Nanobody design against a Thermofilum DUF504 protein

A tryptophan on a helix is the landmark of this site on the DUF504 domain-containing protein from Thermofilum sp. Its broad ring neighbours hydrophobic side chains and a strand carrying both kinds of charge. All structures and binding changes here come from a model judging predicted interfaces, and none is measured.

Target: MAVSGARRNPLRNLLIRLVWDSSLNPGDYVISFRSRGAPSGVEAVRGDALEKVYLRGFEARVGGRVRYIPFHRVVEVRNEATGEVLYSSRKALEEK

Starting nanobody: QVQLVESGGGLVQAGGSLTLSCVASGRTSSLYQMGWFRQAPGKEREFVAAILLLDGITNYADSVKGRFTISRDDAKNTVYLQMNSLKPEETAVYYCAAGKTGRRHRGVDGYAYWGQGTQVTVSS

This is the structural model for those sequences.
Amino acid sequence: MAVSGARRNPLRNLLIRLVWDSSLNPGDYVISFRSRGAPSGVEAVRGDALEKVYLRGFEARVGGRVRYIPFHRVVEVRNEATGEVLYSSRKALEEK
Amino acid sequence: QVQLVESGGGLVQAGGSLTLSCVASGRTSSLYQMGWFRQAPGKEREFVAAILLLDGITNYADSVKGRFTISRDDAKNTVYLQMNSLKPEETAVYYCAAGKTGRRHRGVDGYAYWGQGTQVTVSS
């Protein structure tokens, strides 16, 4: 069985840190992802809305509901307090 | 619905060791984190240690780092707390807790399920 591009996932590792690293302020981090429901095609959640991180995606609280977001839809993770971009994916933003 | 049952508490002399166990039963597949808290008489329940069930990543209160170890056995749905070099001020009821998310793993509000507790008494 071929596992293309999934053996290590720096996005997954970053999101686990946001959930569980008490030295971080997860509310400073903005996770942007593709969303057909958003007028701009992109939606965002903050790191303190993260609930669980799975092998290929994560759950976050958006409004009153927990939603599952696959990693391949994530465009960017940015620390809003410092301006640092910790993860970026041009492929997730591109149209085909 | 999840039930948690602690065991392994007891009387030990200062400098001694104990291992606590917590067995989870019921709908355990929904659990994401488990932890240990303790409460001395007249005090608030305080965080001791936690473990992230999928990844095995652990976190400890500063007061127990290097002396306590949280671990788990997935096959038995059991989490352990190995407590070494125990101090009299660690006398308390120790509670096992389980949560469905990774949020607030150091706070009581991060956990939906709780055991009844097991008494640990450390004598001088």

Numbering is sequential along each chain. The target's tryptophan, Trp20, is surrounded by the binder's Gln33, Ala50, Leu52, Ile57, Asn59 and His105. Each mutant is made from, and compared with, the best design so far, called the incumbent.

The H105W change seems to hurt predicted binding. In the binder's CDR3, His105 rests against target Trp20. With the larger indole ring the model cannot place the nanobody confidently, so there are no reliable new contacts to explain the loss.

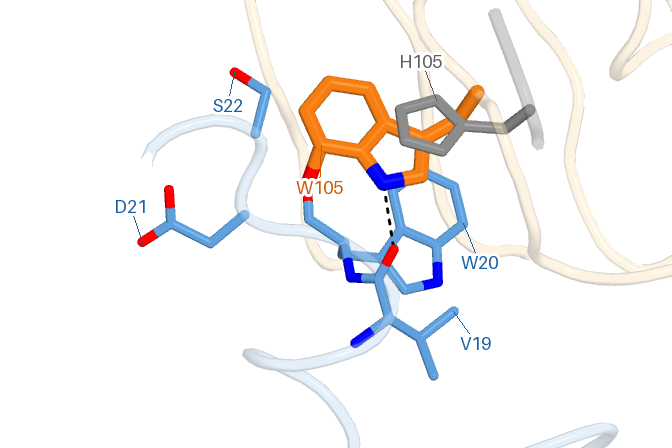
H105W near target Val19, Trp20 and Ser22, with the old side chain gray, the new one orange and target residues blue. Here and below, any dashes link polar atoms that lie close in one sampled model; some don't hold up in repeat predictions, and the text doesn't count them.

The predicted consequence of D55T is greatly weakened binding. Asp55, in CDR2, forms a salt bridge with target Arg12, and the mutant has no dependable pose. Threonine probably gives up the charge pairing while offering little surface in exchange.

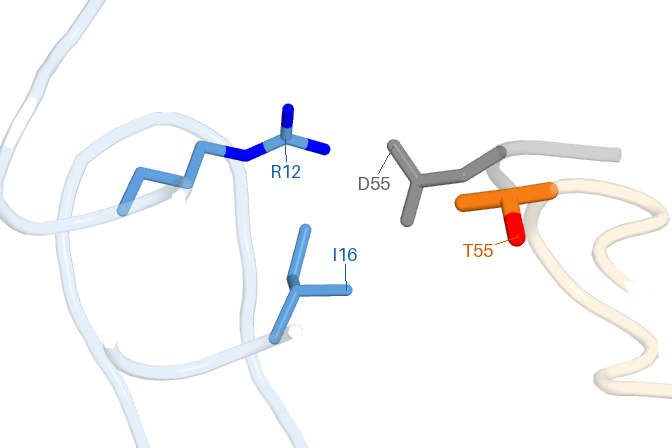
D55T beside target Arg12 and Ile16.

The set D55F/G102M/H105W is predicted to outperform the incumbent by far, and replaces it. Phe55 trades the salt bridge for packing against target Arg12 and Ile16. Met102 keeps glycine's backbone hydrogen bond with target Glu51, adds one to Trp20, and contacts Ile16, Val19, Trp20 and Glu51 through Val53. Trp105 lies against target Val19, Trp20 and Ser22 and hydrogen-bonds to the Val19 backbone.

Elsewhere, binder Asn59 gains a hydrogen bond to the target's Trp20 backbone, Gln33 switches from bonding with Trp20 to packing on it, and Ser30 loses its bond to target Lys52. Greater hydrophobic burial plausibly drives the gain, but no single edit earns the credit. Since H105W fares worse alone, its effect apparently depends on its companions.

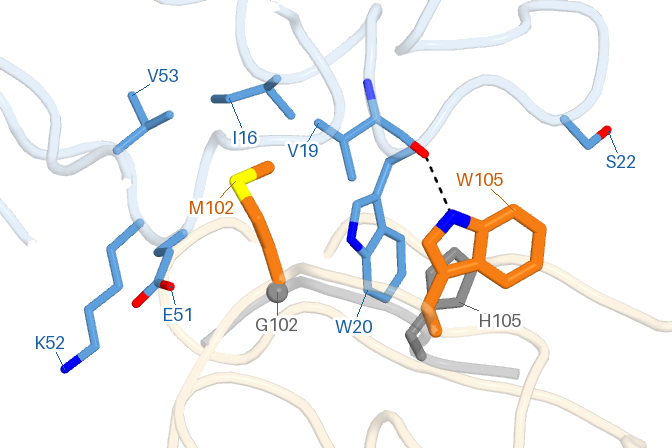
G102M and H105W among target Ile16, Val19, Trp20, Ser22 and Glu51 through Val53.

For Y32W, modelled binding is stronger than the incumbent's, and the edit is carried forward. In CDR1, Tyr32 packs against target Lys52 and hydrogen-bonds to the Val53 backbone. Trp32 gives up that bond but spans Lys52, Val53 and Tyr54, suggesting that broad coverage is worth more here than the hydroxyl.

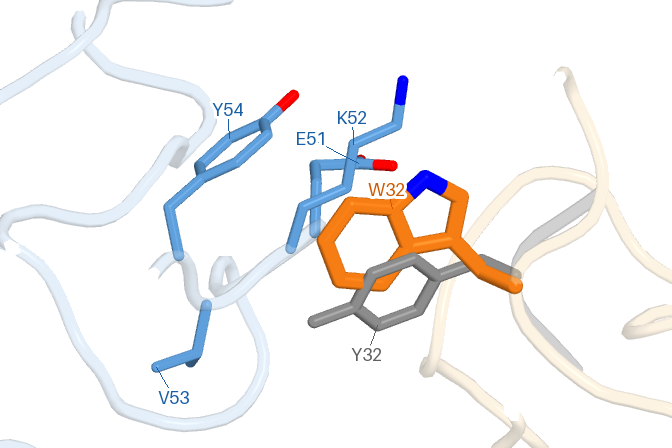
Y32W alongside target Lys52, Val53 and Tyr54.

The L52I/F55Y/I57G change seems to hurt badly in the model. Within CDR2, Ile52 still meets target Trp20, but Gly57 hardly reaches it, and Tyr55 keeps target Arg12 and Ile16 while losing Val53. Binder Gln33 also loses its packing on Trp20, and Met102 its packing on target Glu51. The interface looks looser, though the blame cannot be divided.

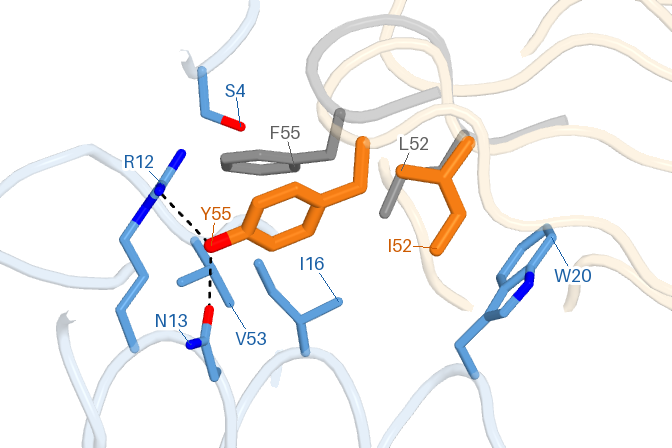
F55Y and L52I near target Arg12, Ile16, Trp20 and Val53.

W32L brings sharply weakened binding in the prediction. The binding arrangement becomes uncertain, perhaps because leucine lacks the flat expanse with which Trp32 covers target Lys52 through Tyr54. Hydrophobicity alone appears insufficient.

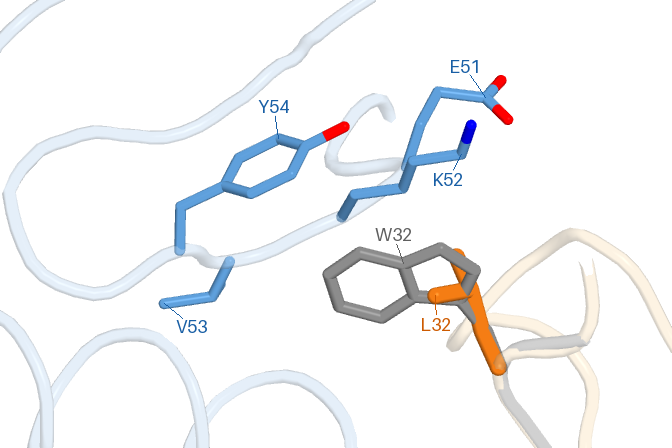
W32L overlaid on the incumbent's pose, by target Lys52, Val53 and Tyr54.

On its own, L52I is predicted to fall far short of the incumbent. Binder Leu52 sits against target Trp20, and its isomer yields no trustworthy complex. Isoleucine branches closer to the backbone, so shape may matter even when size is unchanged.

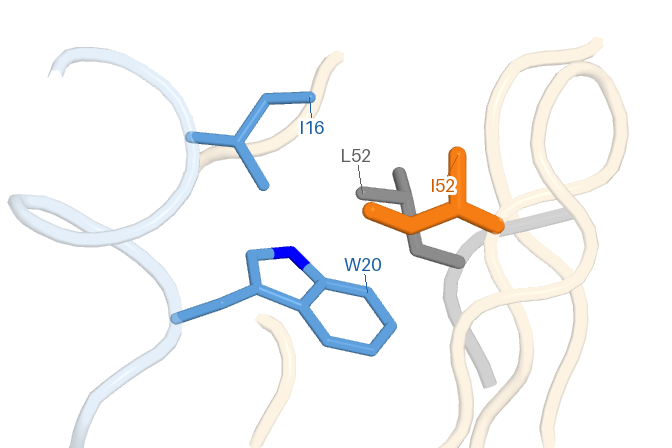
L52I next to target Ile16 and Trp20.

For W32Y/M102G/W105H, computed binding strength is far below the incumbent's, with no settled pose. These reversions remove large side chains lying across the target's Trp20 region and its strand. They also leave Phe55 as the only difference from the start, so D55F alone evidently cannot secure the modelled complex.

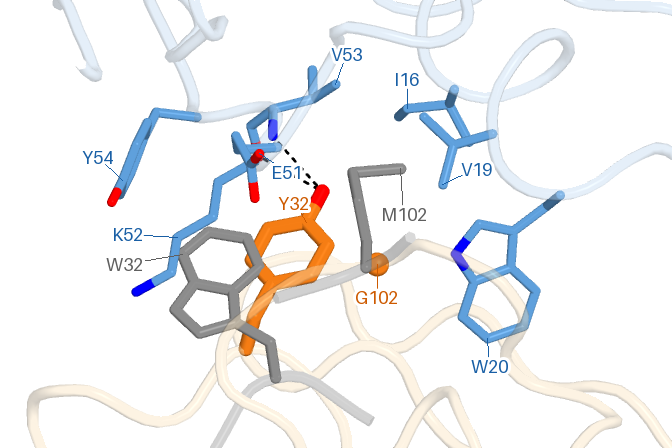
M102G and W32Y near target Val19, Trp20 and Glu51 through Tyr54.

The L52K/L54R/R106S change seems very harmful to predicted binding, and the placement is unreliable. Binder Leu54 only grazes target Val53, as Arg106 does target Ser22. Putting a charge where Leu52 meets the target's Trp20 ring is one plausible cost, but this mutant does not isolate it.

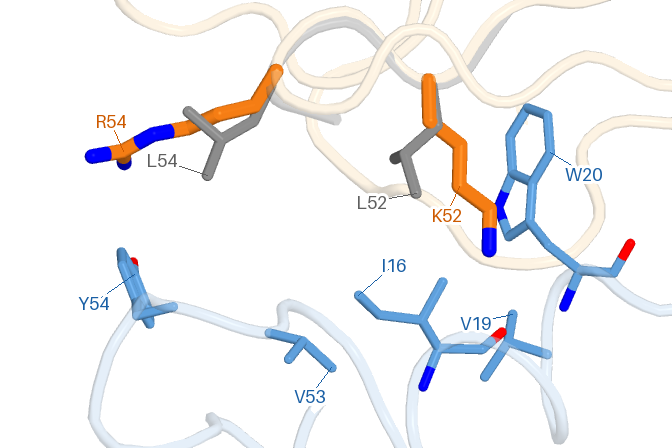
L52K and L54R overlaid on the incumbent's pose, near target Trp20, Val53 and Tyr54.

The expected consequence of Q33I is much weaker binding. In CDR1, isoleucine touches target Trp20 just as glutamine does, but other contacts shift. Binder Phe55 gains target Tyr54, and Thr101 exchanges packing for hydrogen bonds with target Glu51. Met102 loses target Ile16 and its backbone bond to Trp20. The branched side chain may disturb how CDR3 sits.

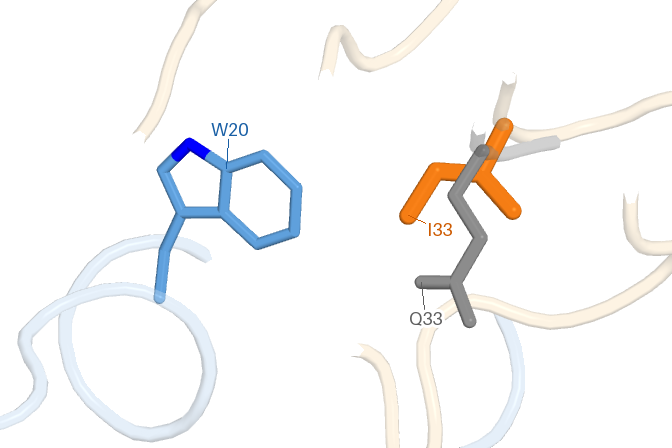
Q33I beside target Trp20.

W105I is predicted to underperform the incumbent heavily, leaving the pose in doubt. Isoleucine has neither the ring that covers target Val19, Trp20 and Ser22 nor the ring NH that can bond to the Val19 backbone. Either loss could matter.

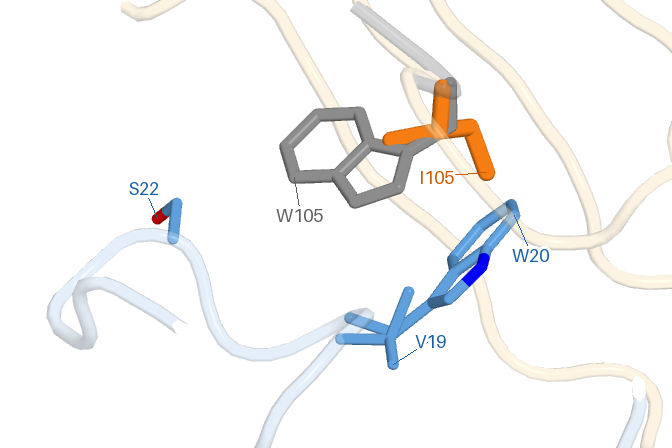
W105I overlaid on the incumbent's pose, by target Val19, Trp20 and Ser22.

With W32D/L52W/L54I, modelled binding seems far weaker than the incumbent's, and no convincing complex emerges. Aspartate removes the binder's aromatic cover from target Lys52 through Tyr54, while Trp52 may crowd target Trp20. Their effects cannot be separated from each other or from the edit at the peripheral Leu54.

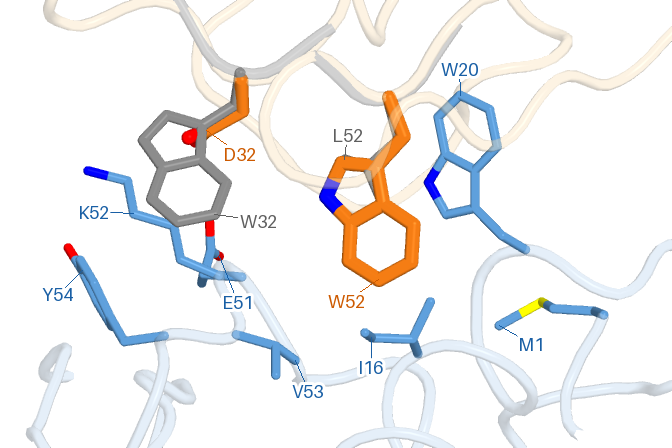
L52W and W32D overlaid on the incumbent's pose, near target Trp20 and Glu51 through Tyr54.

The T101K change seems to damage predicted binding severely. Thr101, in CDR3, packs against target Glu51, so lysine might look like a natural partner, yet the model finds no firm placement. Its length or the nearby positive charge of target Lys52 could be responsible.

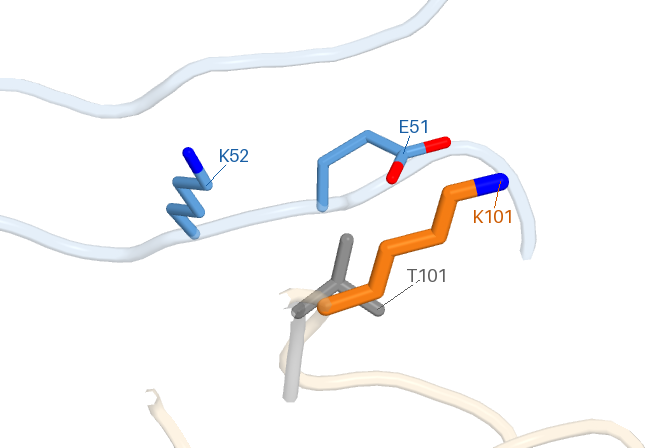
T101K overlaid on the incumbent's pose, beside target Glu51 and Lys52.

The computed result of L52A is greatly weakened binding, without a reliable pose. Alanine is probably too short to replace leucine against target Trp20. Taken with L52I, this suggests that the binder needs both leucine's reach and its shape.

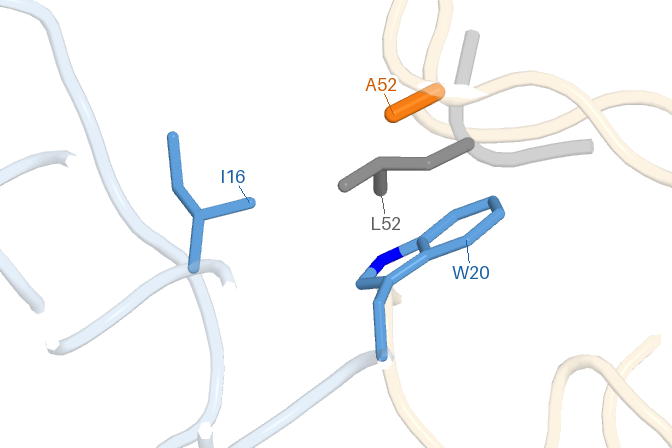
L52A near target Ile16 and Trp20.

R103K is predicted to outperform the incumbent and takes its place. Arg103, in CDR3, forms a salt bridge with target Glu51 and a hydrogen bond to the Asp48 backbone, but lies close to the like charge of target Arg61. Lysine keeps both bonds, swaps packing on target Leu50 for a hydrogen bond to its backbone, and no longer sits close to Arg61. Less repulsion and the extra bond may outweigh the packing lost between binder Thr101 and target Glu51, and between binder Met102 and target Ile16 and Trp20.

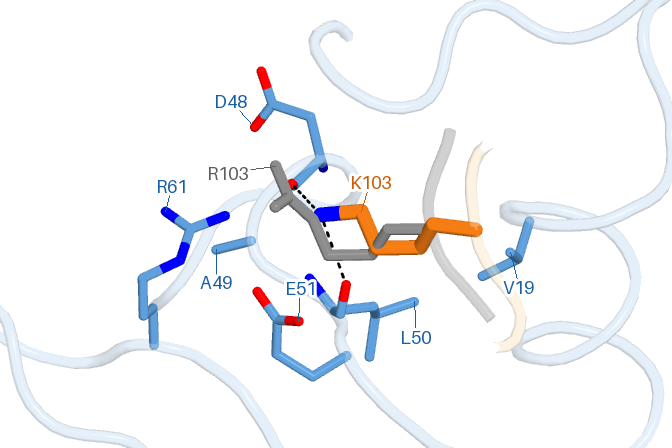
R103K among target Asp48, Leu50, Glu51 and Arg61.

For L52F/F55Y/M102R, predicted binding strength is far lower than the incumbent's, and the geometry is uncertain. The binder gains bulk against target Trp20, a hydroxyl where Phe55 packs, and a charge where Met102 meets target Val19, Lys52 and Val53. Any of these could spoil a largely nonpolar fit.

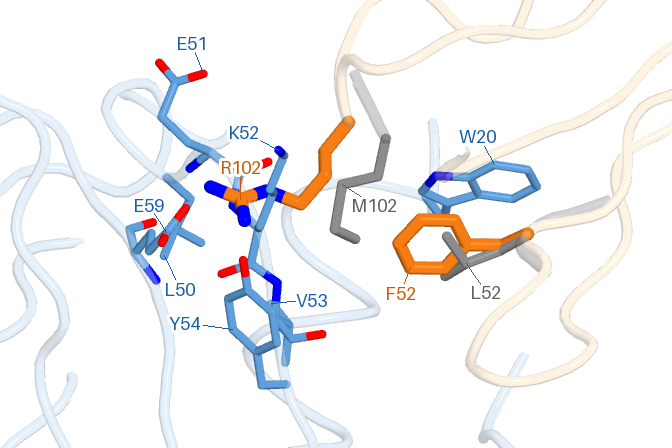
M102R and L52F overlaid on the incumbent's pose, near target Trp20 and Glu51 through Val53.

The R106S change seems to hurt greatly in the model, which no longer settles on a pose. Arg106, in CDR3, merely brushes target Ser22, so its contacts do not explain the result.

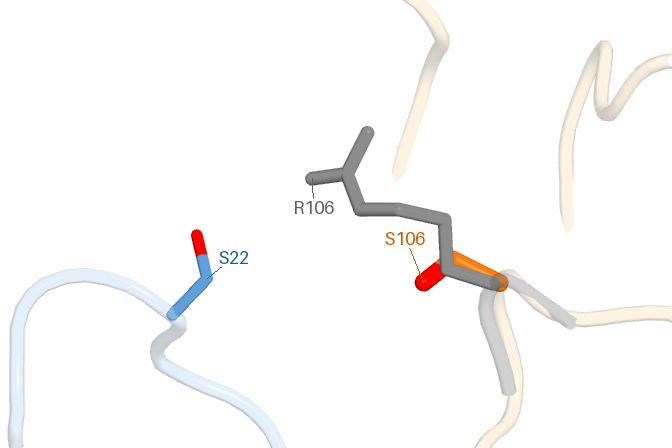
R106S overlaid on the incumbent's pose, by target Ser22.

F55D/N59I/M102V has the predicted consequence of much weaker binding, with no credible placement. Aspartate removes the binder's ring from target Arg12, Ile16, Val53 and Tyr54. Isoleucine lacks the amide with which Asn59 can bond to the target's Trp20 backbone, and valine lacks methionine's reach. All may contribute.

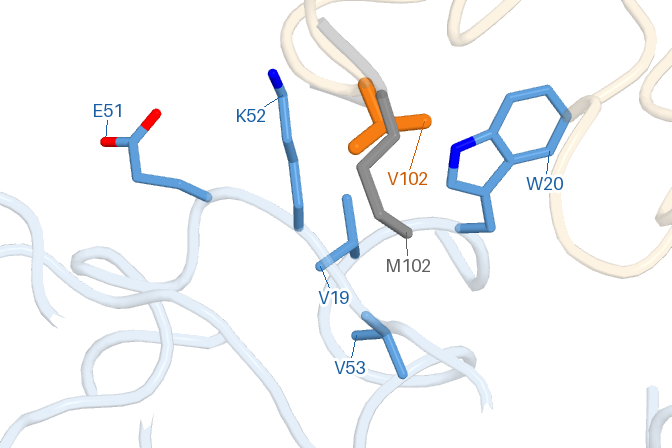
M102V overlaid on the incumbent's pose, near target Val19, Trp20 and Glu51 through Val53.

The best design overall carries Y32W/D55F/G102M/R103K/H105W. It has a confidently modelled interface and is predicted to bind far better than the start.

Final nanobody: QVQLVESGGGLVQAGGSLTLSCVASGRTSSLWQMGWFRQAPGKEREFVAAILLLFGITNYADSVKGRFTISRDDAKNTVYLQMNSLKPEETAVYYCAAGKTMKRWRGVDGYAYWGQGTQVTVSS

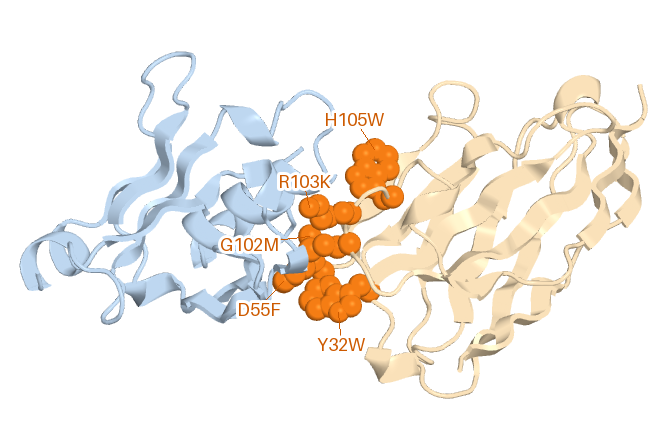
The whole final complex, with the target pale blue, the binder pale orange and side chains that differ from the start as orange spheres.

For this target, the predictions favor enclosing Trp20 with the binder's Gln33, Ala50, Leu52, Asn59 and Trp105, while covering the neighbouring surface with large side chains. The binder is best served by tryptophan at 32 across target Lys52 through Tyr54, phenylalanine at 55 against Arg12 and Ile16, and flexible methionine at 102 between helix and strand, with Phe55, Met102 and Trp105 kept as a set. Useful polar contacts appear to be those from binder positions 59, 102, 103 and 105 to the target's backbone, along with the pairing of Lys103 with target Glu51.

The predictions disfavor replacing either binder tryptophan with a smaller aliphatic residue, reshaping Leu52, putting isoleucine at 33 or adding lysine at 101. They also favor keeping Arg106, a reminder that a residue with little direct contact is not necessarily free to change.